An arginine at the start of a helix stood out on the target, a Mutator family transposase from Methylobacterium durans: every light-chain CDR of the starting antibody Fv reached it. All structures and binding effects described here came from computation, and none was measured.

Target sequence: MTPATRCSRTIEHLSALTTSDVAHRVVQALDELEDAYPDRSDRVIAMEDVLQTFVRSRAGKERKAPFARFVYVTINRRLSVVR

Starting design: VH: DVQLQESGPSLVKPSQTLSLTCSVTGDSITNDEWSWIRKFPGNRLEYMGFVRLSGKATYNPSLKSRISITRDTSKNQYYLDLNSVTTEDTATYYCANRDLTYWGQGTLVTVSA VL: DIVLTQSPATLSVTPGNSVSLSCRASQSVSQFLHWYQQKSHESPRLLIKYASTLESGIPSRFSGSGSGTDFTLSINSVETEDFGMYFCQQDNTSPYTFGGGTKLEIK

Modelled complex:
């Protein structure tokens, strides 16, 4: 299982939780994704893959939900720094 | 609009901890990632590390257990701590954002007995 | 660590002439190679990002080319304010590294 697939599965799992630490755990999952790809070119590809997987997911299609908005904003901010 | 300013001592004794502050104005430090760079005598530049959006830091392995980069979002500041310095740590220290588009003016830190 | 080798170490040029500065990476850095100018007693200034993208506010006489391991900074019609140090920097692979620099000086 690739680090990108693991990150996407973690985010999907977190979408089903209602705990107050979900935001922190999304950030932690993205940090672990970036740590798995020491080369920036590979990180960009992996982060774009995670974003596209989330876009197609049930949780990602609920664009107005606070969780989906947080994930979209967080991934896009990281992509803006690394691209 | 974004401005960075280093502050801290200009003289540090060997074996002590070098501690610097970078004050950021014109934007919130939560909107970027922030780094420390140093320039040695002889024009050699070293990327020391940066603090991520999460607040977790990434360090140059050459400095690994000696370096700490932290931030205080309420003060809009971030910090460098470099432990156990020697004269070889004498350099001009710069704060900058991660992608090095905004730089502070630099502060010379001399490590001398 | 990725070593960036800049050549020449010193380049003497008469204002009005054009020059090219070389940066060579020990392994591929893709397009994640950036060029900085540093004049005496100043902070570095970003000139070119991502190998070839001119930073806002930088004169169009500066240009960059290359990808992978071989990169070039070109200055068409050097002006007196262009003299100083030039550094390449990669942020593809941690730790991020700088080249040793090229000094551009008046001939």
């Amino acid at each position: 299982m690739t680090p990108a697939t693991r990150c996407s599965r973690t985010i999907e799992h977190l979408s089903a939780l209602t705990t107050s630490d979900v935001a922190h755990r999304v950030v932690q999952a993205l940090d672990e994704l970036e740590d798995a790809y020491p080369d920036r070119s590979d990180r960009v590809i992996a982060m774009e893959d995670v974003l596209q997987t989330f876009v197609r997911s049930r949780a990602g299609k609920e664009r107005k939900a606070p969780f989906a908005r947080f994930v979209y904003v967080t991934i896009n901010r990281r992509l803006s720094v690394v691209r | 609009d974004v401005q960075l300013q280093e502050s801290g001592p200009s003289l540090v004794k060997p074996s002590q901890t070098l501690s610097l502050t970078c004050s950021v104005t014109g934007d919130s430090i939560t909107n970027d990632e922030w780094s420390w760079i140093r320039k040695f005598p002889g024009n050699r530049l070293e990327y020391m590390g940066f603090v991520r959006l999460s607040g977790k830091a990434t360090y140059n392995p050459s400095l690994k257990s000696r370096i700490s980069i932290t931030r205080d979002t309420s003060k809009n500041q971030y910090y460098l701590d470099l432990n156990s310095v020697t004269t070889e740590d004498t350099a001009t220290y710069y704060c900058a954002n991660r992608d090095l588009t905004y730089w502070g003016q630099g502060t010379l830190v001399t490590v001398s007995a | 660590d990725i070593v960036l080798t800049q050549s020449p170490a010193t380049l003497s040029v008469t204002p009005g002439n054009s020059v090219s500065l070389s940066c060579r990476a020990s392994q591929s850095v893709s397009q994640f190679l950036h060029w900085y100018q540093q004049k005496s007693h100043e902070s570095p200034r970003l000139l070119i990002k991502y190998a070839s993208t001119l930073e806002s506010g930088i004169p169009s006489r500066f240009s960059g080319s290359g990808s992978g391991t071989d990169f070039t900074l070109s200055i068409n019609s050097v002006e007196t304010e262009d003299f100083g140090m030039y550094f390449c920097q990669q942020d593809n692979t941690s730790p991020y590294t700088f080249g040793g620099g090229t000094k551009l000086e008046i001939k």

Residues are numbered sequentially along each chain, with the binder's marked VH or VL. The arginine was target Arg40, flanked by Asp39 and Ser41. VH faced two neighbouring helical patches of the target, an acidic one around Asp31 and Asp35 and another formed by Arg77, Arg78 and Val81. Each mutant was made from, and compared with, the best design so far, called the incumbent.

VH R98Y, in CDR-H3, made predicted binding much weaker. The arginine had rested against target Val81, despite the like charge of target Arg43 nearby. Tyrosine would remove that repulsion, but the mutant could not be placed reliably, leaving the cause of the loss unclear.

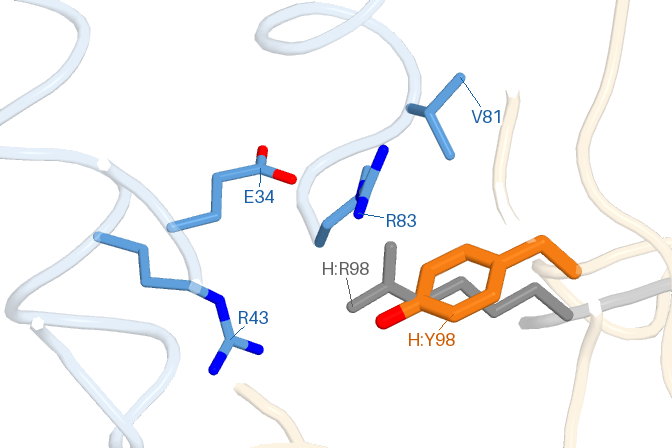
VH R98Y is shown with target Glu34, Arg43, Val81 and Arg83, with the old side chain gray, the new one orange and target residues blue. Dashes in these pictures mark polar contacts in a single prediction; some don't hold up in repeat predictions, and the text doesn't count them.

With VL N92L, in CDR-L3, predicted binding was greatly reduced. The asparagine had hydrogen-bonded to target Ser41 and, backbone to backbone, to Arg40. No dependable pose emerged, but leucine has no polar side-chain group and probably suited this polar spot poorly.

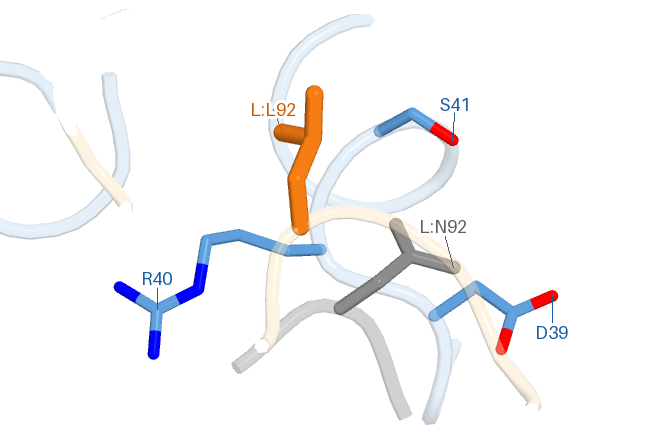
VL N92L is shown beside target Asp39, Arg40 and Ser41.

The CDR-H2 replacement VH L53A gave weaker predicted binding. Leucine had lain against target Arg77 and Arg78, whose long side chains offer hydrocarbon surface as well as charge. Alanine was presumably too short to cover it, although its placement was uncertain.

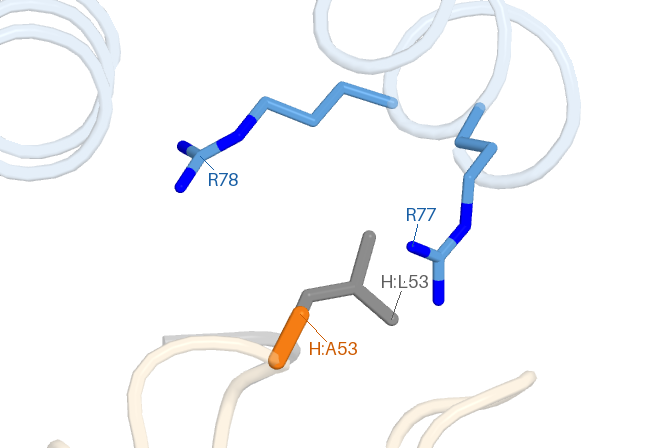
VH L53A is overlaid on the earlier pose beside target Arg77 and Arg78.

VL F32V, in CDR-L1, sharply reduced predicted binding. The phenyl ring had leaned on target Arg40 and Ser41. The new arrangement was unresolved, but a small, branched valine probably could not supply the same broad face.

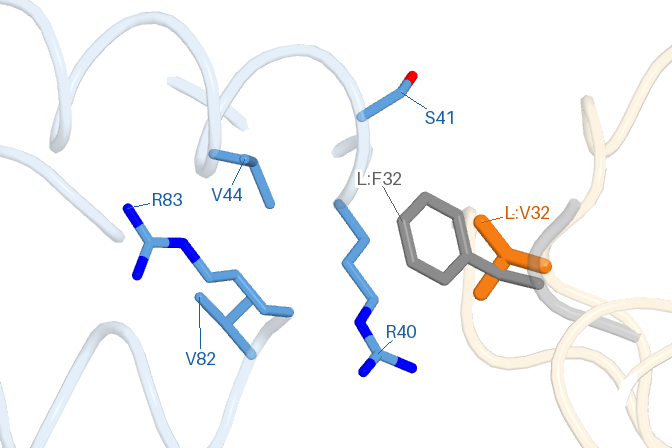
VL F32V is overlaid on the earlier pose near target Arg40 and Ser41.

Combining VH D32R in CDR-H1 with VL N92V left predicted binding far weaker. The aspartate had only grazed target Val81, whereas the asparagine had bonded to target Arg40 and Ser41. Another nonpolar residue at VL 92 could account for the loss, but with paired replacements and no trustworthy structure, neither could be singled out.

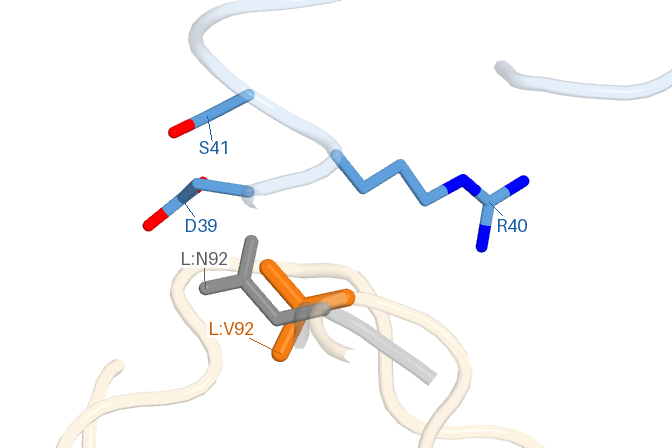
VL N92V appears with target Asp39, Arg40 and Ser41.

VH T30P, in CDR-H1, made predicted binding much stronger. The threonine's backbone had hydrogen-bonded to target Arg77, which proline only brushed; elsewhere, VH Arg52 gained packing against target Glu34. These contacts hardly explained so large a gain, though proline restricts the backbone and may have steadied the loop. This mutant became the incumbent.

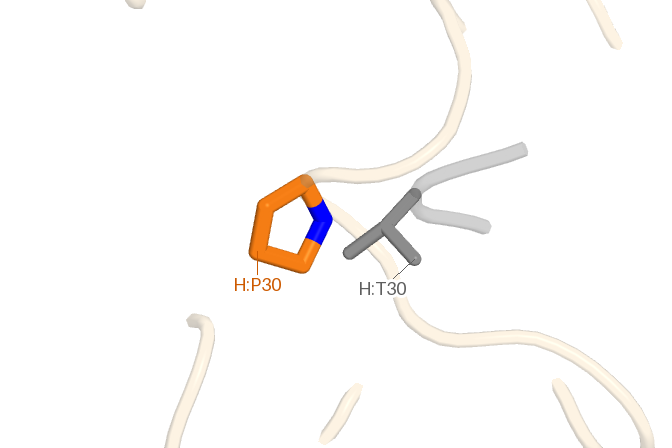
VH T30P is shown with no target residue near enough to draw.

Next door, VH N31S greatly reduced predicted binding. In the incumbent, the asparagine lay against target Arg77 and hydrogen-bonded to it through its own backbone. The shorter serine may have given up that packing, but the model offered no reliable view.

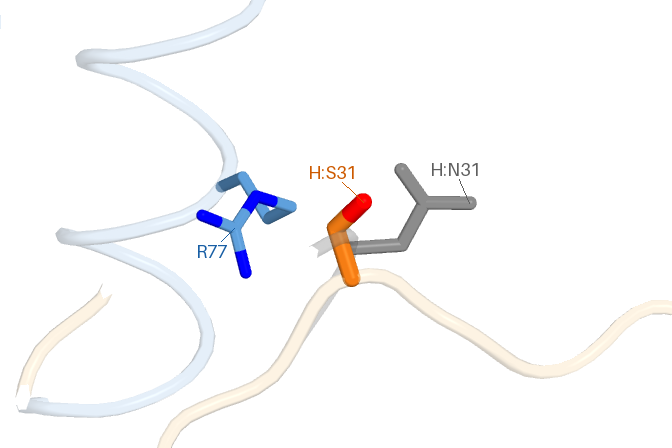
VH N31S is shown beside target Arg77.

With VH T58E, in CDR-H2, predicted binding was improved. Threonine had made no lasting contact, while the longer, negatively charged glutamate formed a salt bridge with target Arg43. That apparently outweighed the like charges now neighbouring each other (VH Glu58 with target Glu34, VH Arg52 with target Arg43) and the loss of a bridge from VH Arg98 to target Glu34. VH Leu53 also gained contact with target Val81, and the replacement was carried forward.

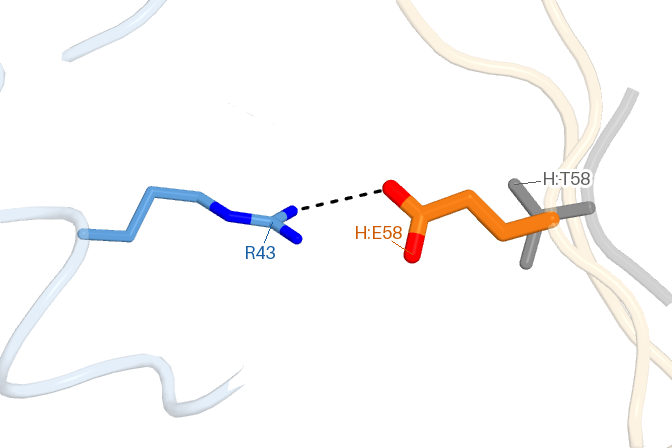
VH T58E appears with target Arg43.

VH E33M, in CDR-H1, led to much weaker predicted binding. Glutamate had sat against target Val81, but methionine met target Glu32 in a shifted pose. VH Arg52 lost its bonds to target Asp31, and VH Leu53 left target Arg77, suggesting that the damage spread well beyond the replaced residue.

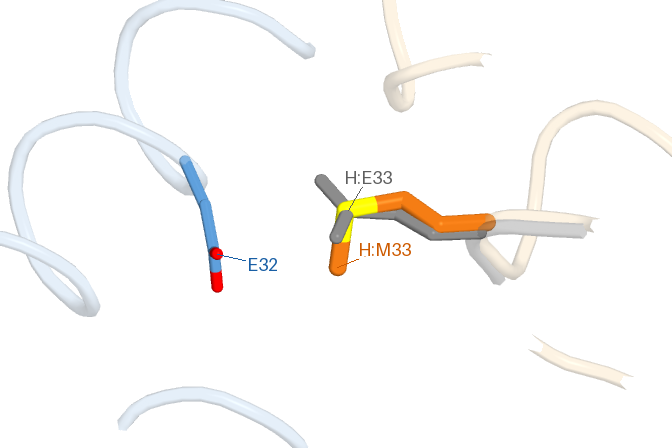
VH E33M is shown with target Glu32, the old binder overlaid on the new pose.

For VH R52L, in CDR-H2, predicted binding was heavily reduced. The arginine had formed salt bridges with target Asp31 and Asp35, bonded to the Asp31 backbone and rested on Glu34. The mutant had no convincing pose, plausibly because leucine offers this acidic patch neither charge nor side-chain hydrogen bonds.

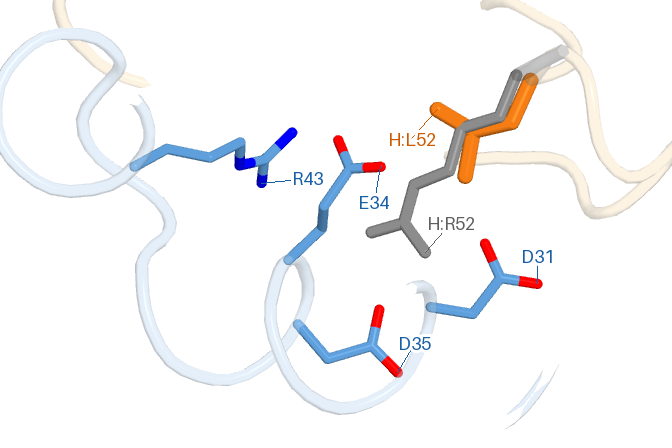
VH R52L is overlaid on the earlier pose with target Asp31, Glu34, Asp35 and Arg43.

At the same position, VH R52G made predicted binding far weaker too. Glycine leaves no side chain to reach the target aspartates, and the complex was again poorly defined. Leucine's shape alone therefore seemed an unlikely explanation for the previous loss.

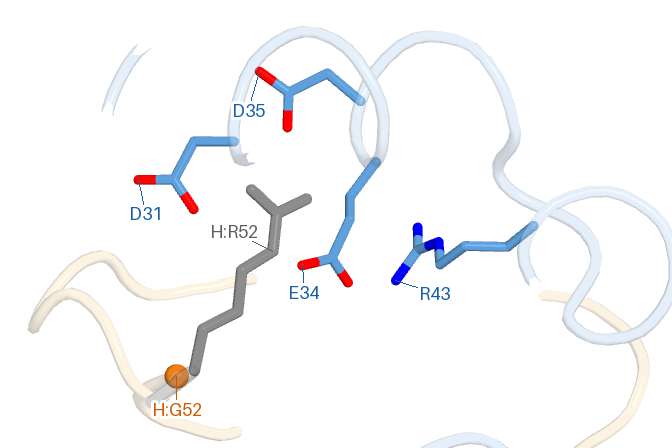
VH R52G is overlaid on the earlier pose near target Asp31 and Asp35.

VH R52Y together with VL S94M, in CDR-L3, greatly reduced predicted binding. The serine had had no stable target partner, and neither new side chain could be located with confidence. Tyrosine cannot make arginine's salt bridges, which fitted the other results at VH 52, though methionine may have contributed.

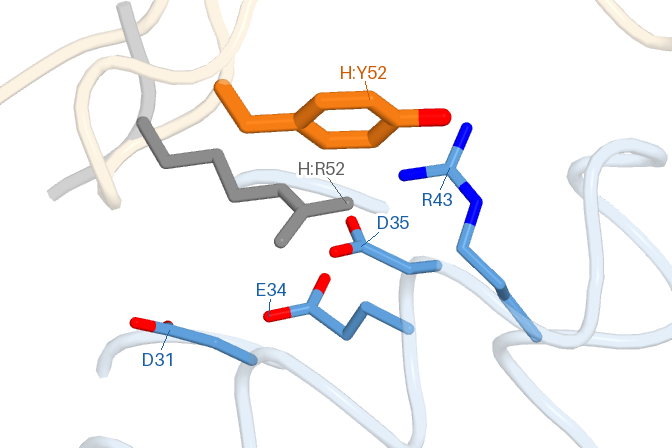
VH R52Y appears among target Asp31, Glu34, Asp35 and Arg43.

The mutant carrying VH R98I and the CDR-L3 replacement VL D91N showed much weaker predicted binding. The arginine had been near target Arg43, and the aspartate had formed a salt bridge with target Arg40. Neutral asparagine would forfeit that charge pairing, but the pose was uncertain and the two effects could not be separated.

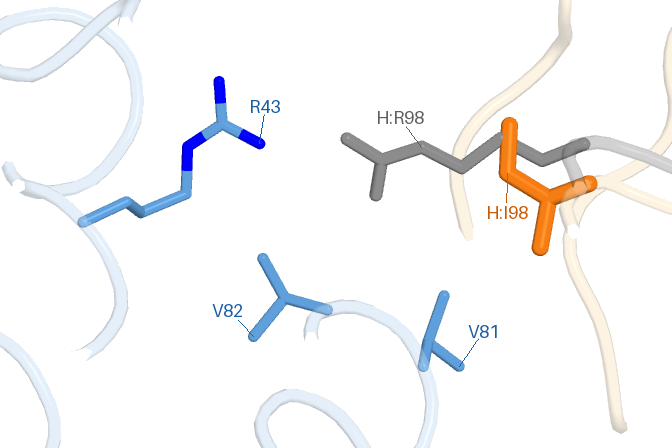
VH R98I is shown with target Arg43, Val81 and Val82.

On its own, VH R98L also sharply reduced predicted binding and yielded no credible pose. As with tyrosine, removing the positive charge near target Arg43 brought no net benefit. The arginine seemed to play a role that its contacts did not reveal.

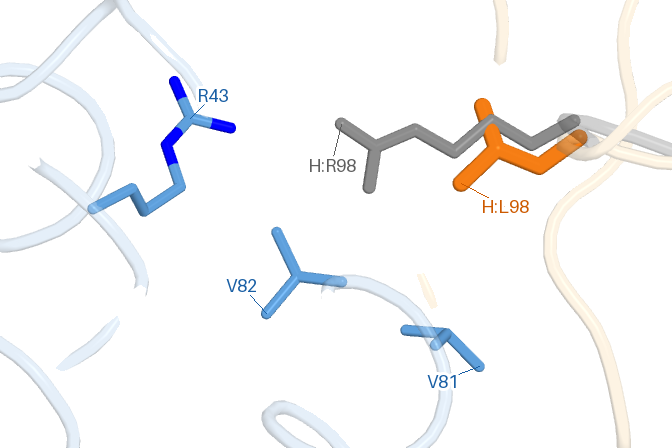
VH R98L is overlaid on the earlier pose beside target Arg43, Val81 and Val82.

After VH E58F, predicted binding was far weaker. Phenylalanine could not keep the glutamate's salt bridge to target Arg43. Its bulky ring may also have fitted badly among the surrounding charges, although the geometry remained unsettled.

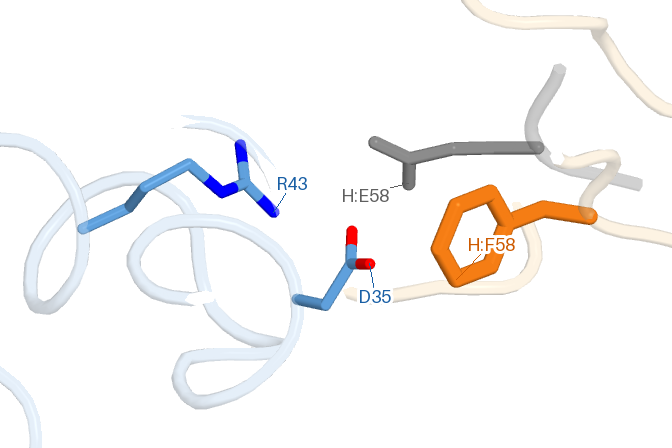
VH E58F appears beside target Asp35 and Arg43.

VL H34D, in CDR-L1, reduced predicted binding by a wide margin. Histidine had just skimmed target Arg40, and aspartate found no steady partner despite its complementary charge. VH Arg98 gained a hydrogen bond to the target Val81 backbone, but VL Tyr50 lost its bond to target Arg40, so the replacement may have disturbed that arginine's surroundings.

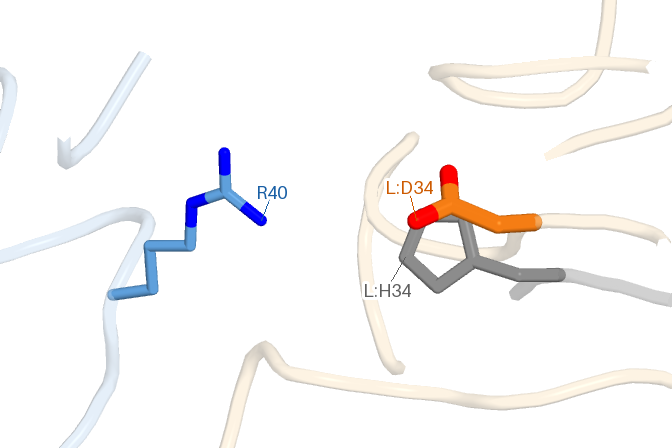
VL H34D is shown with target Arg40.

Pairing VH R52K with VH R98K gave much weaker predicted binding, although both charges were preserved. VH Lys52 scarcely reached target Asp35, where arginine had bridged both aspartates, and VH Lys98 only grazed target Val81. VH Leu53 also lost target Arg78, while VH Ser54 and Lys56 lost contacts with target Asp31. At least one position apparently needed arginine's reach or its flat, hydrogen-bonding guanidinium group.

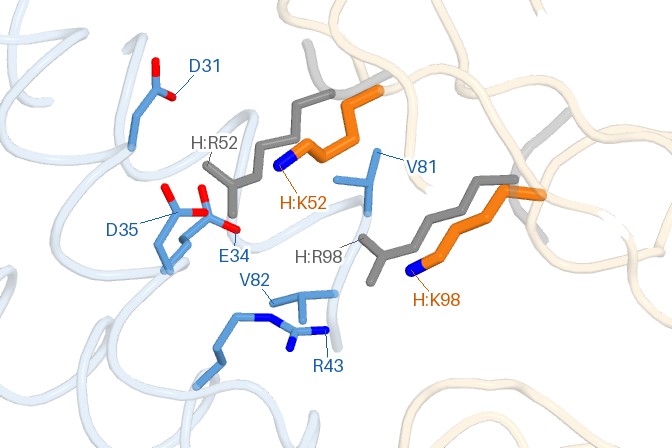
VH R52K and VH R98K appear with target Asp31, Asp35, Arg43 and Val81.

With VH L53F and the CDR-L2 replacement VL Y50Q, predicted binding was stronger. Phenylalanine covered target Arg77, Arg78 and Val81, as leucine had, and VH Arg98 regained packing against target Val81. Glutamine kept tyrosine's hydrogen bond to the target Arg83 backbone but lost the packing there and the bond to Arg40. The larger residue at VH 53 may have filled its patch better, though neither replacement was tested alone. Both were kept.

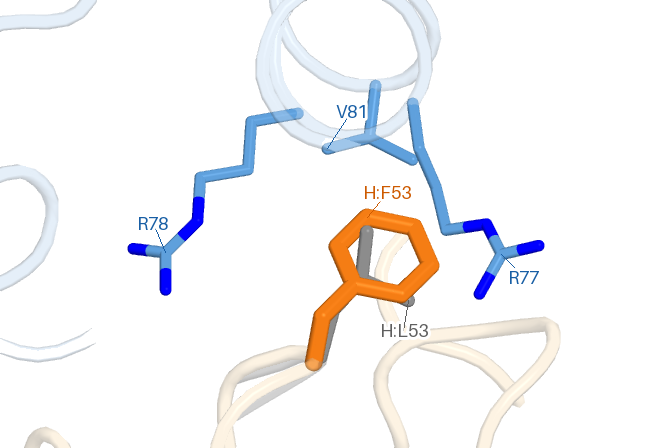
VH L53F is shown against target Arg77, Arg78 and Val81.

The best design overall thus carried VH T30P, L53F and T58E with VL Y50Q. Its modelled interface was confident, and its predicted binding was much stronger than that of the start.

Final design: VH: DVQLQESGPSLVKPSQTLSLTCSVTGDSIPNDEWSWIRKFPGNRLEYMGFVRFSGKAEYNPSLKSRISITRDTSKNQYYLDLNSVTTEDTATYYCANRDLTYWGQGTLVTVSA VL: DIVLTQSPATLSVTPGNSVSLSCRASQSVSQFLHWYQQKSHESPRLLIKQASTLESGIPSRFSGSGSGTDFTLSINSVETEDFGMYFCQQDNTSPYTFGGGTKLEIK

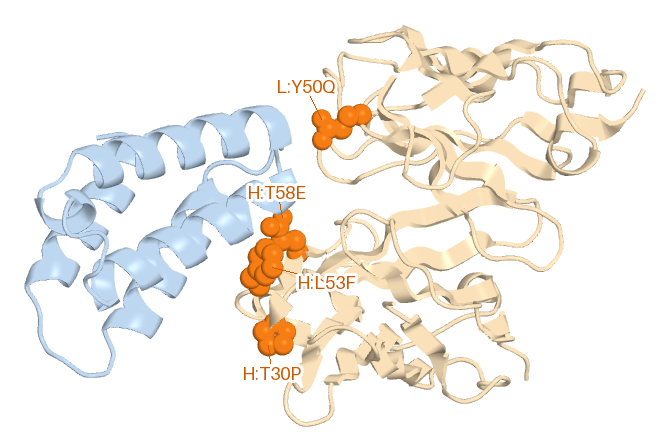
The whole final complex is shown with the target pale blue, the binder pale orange and side chains that differ from the start as orange spheres.

Against this target, the predictions favored arginine at VH 52 for target Asp31 and Asp35, supported by VH Ser54 and Lys56, and glutamate at VH 58 for target Arg43. They favored a large hydrophobic residue at VH 53, over target Arg77, Arg78 and Val81. Around target Arg40 and Ser41, the preferred design kept an aromatic ring at VL 32, an acid at VL 91 and a hydrogen-bonding asparagine at VL 92, while accepting glutamine at VL 50. VH Pro30, Asn31, Glu33 and Arg98 and VL His34 were also preferred, often by more than their direct contacts suggested.

The changes to avoid, by the same predictions, were shrinking the packing residues, exchanging charged or polar interface residues for hydrophobic ones, and swapping both VH interface arginines for lysine. Charge alone was an unreliable guide: an added acid improved predicted binding where it reached a target arginine, and reduced it where it found no partner.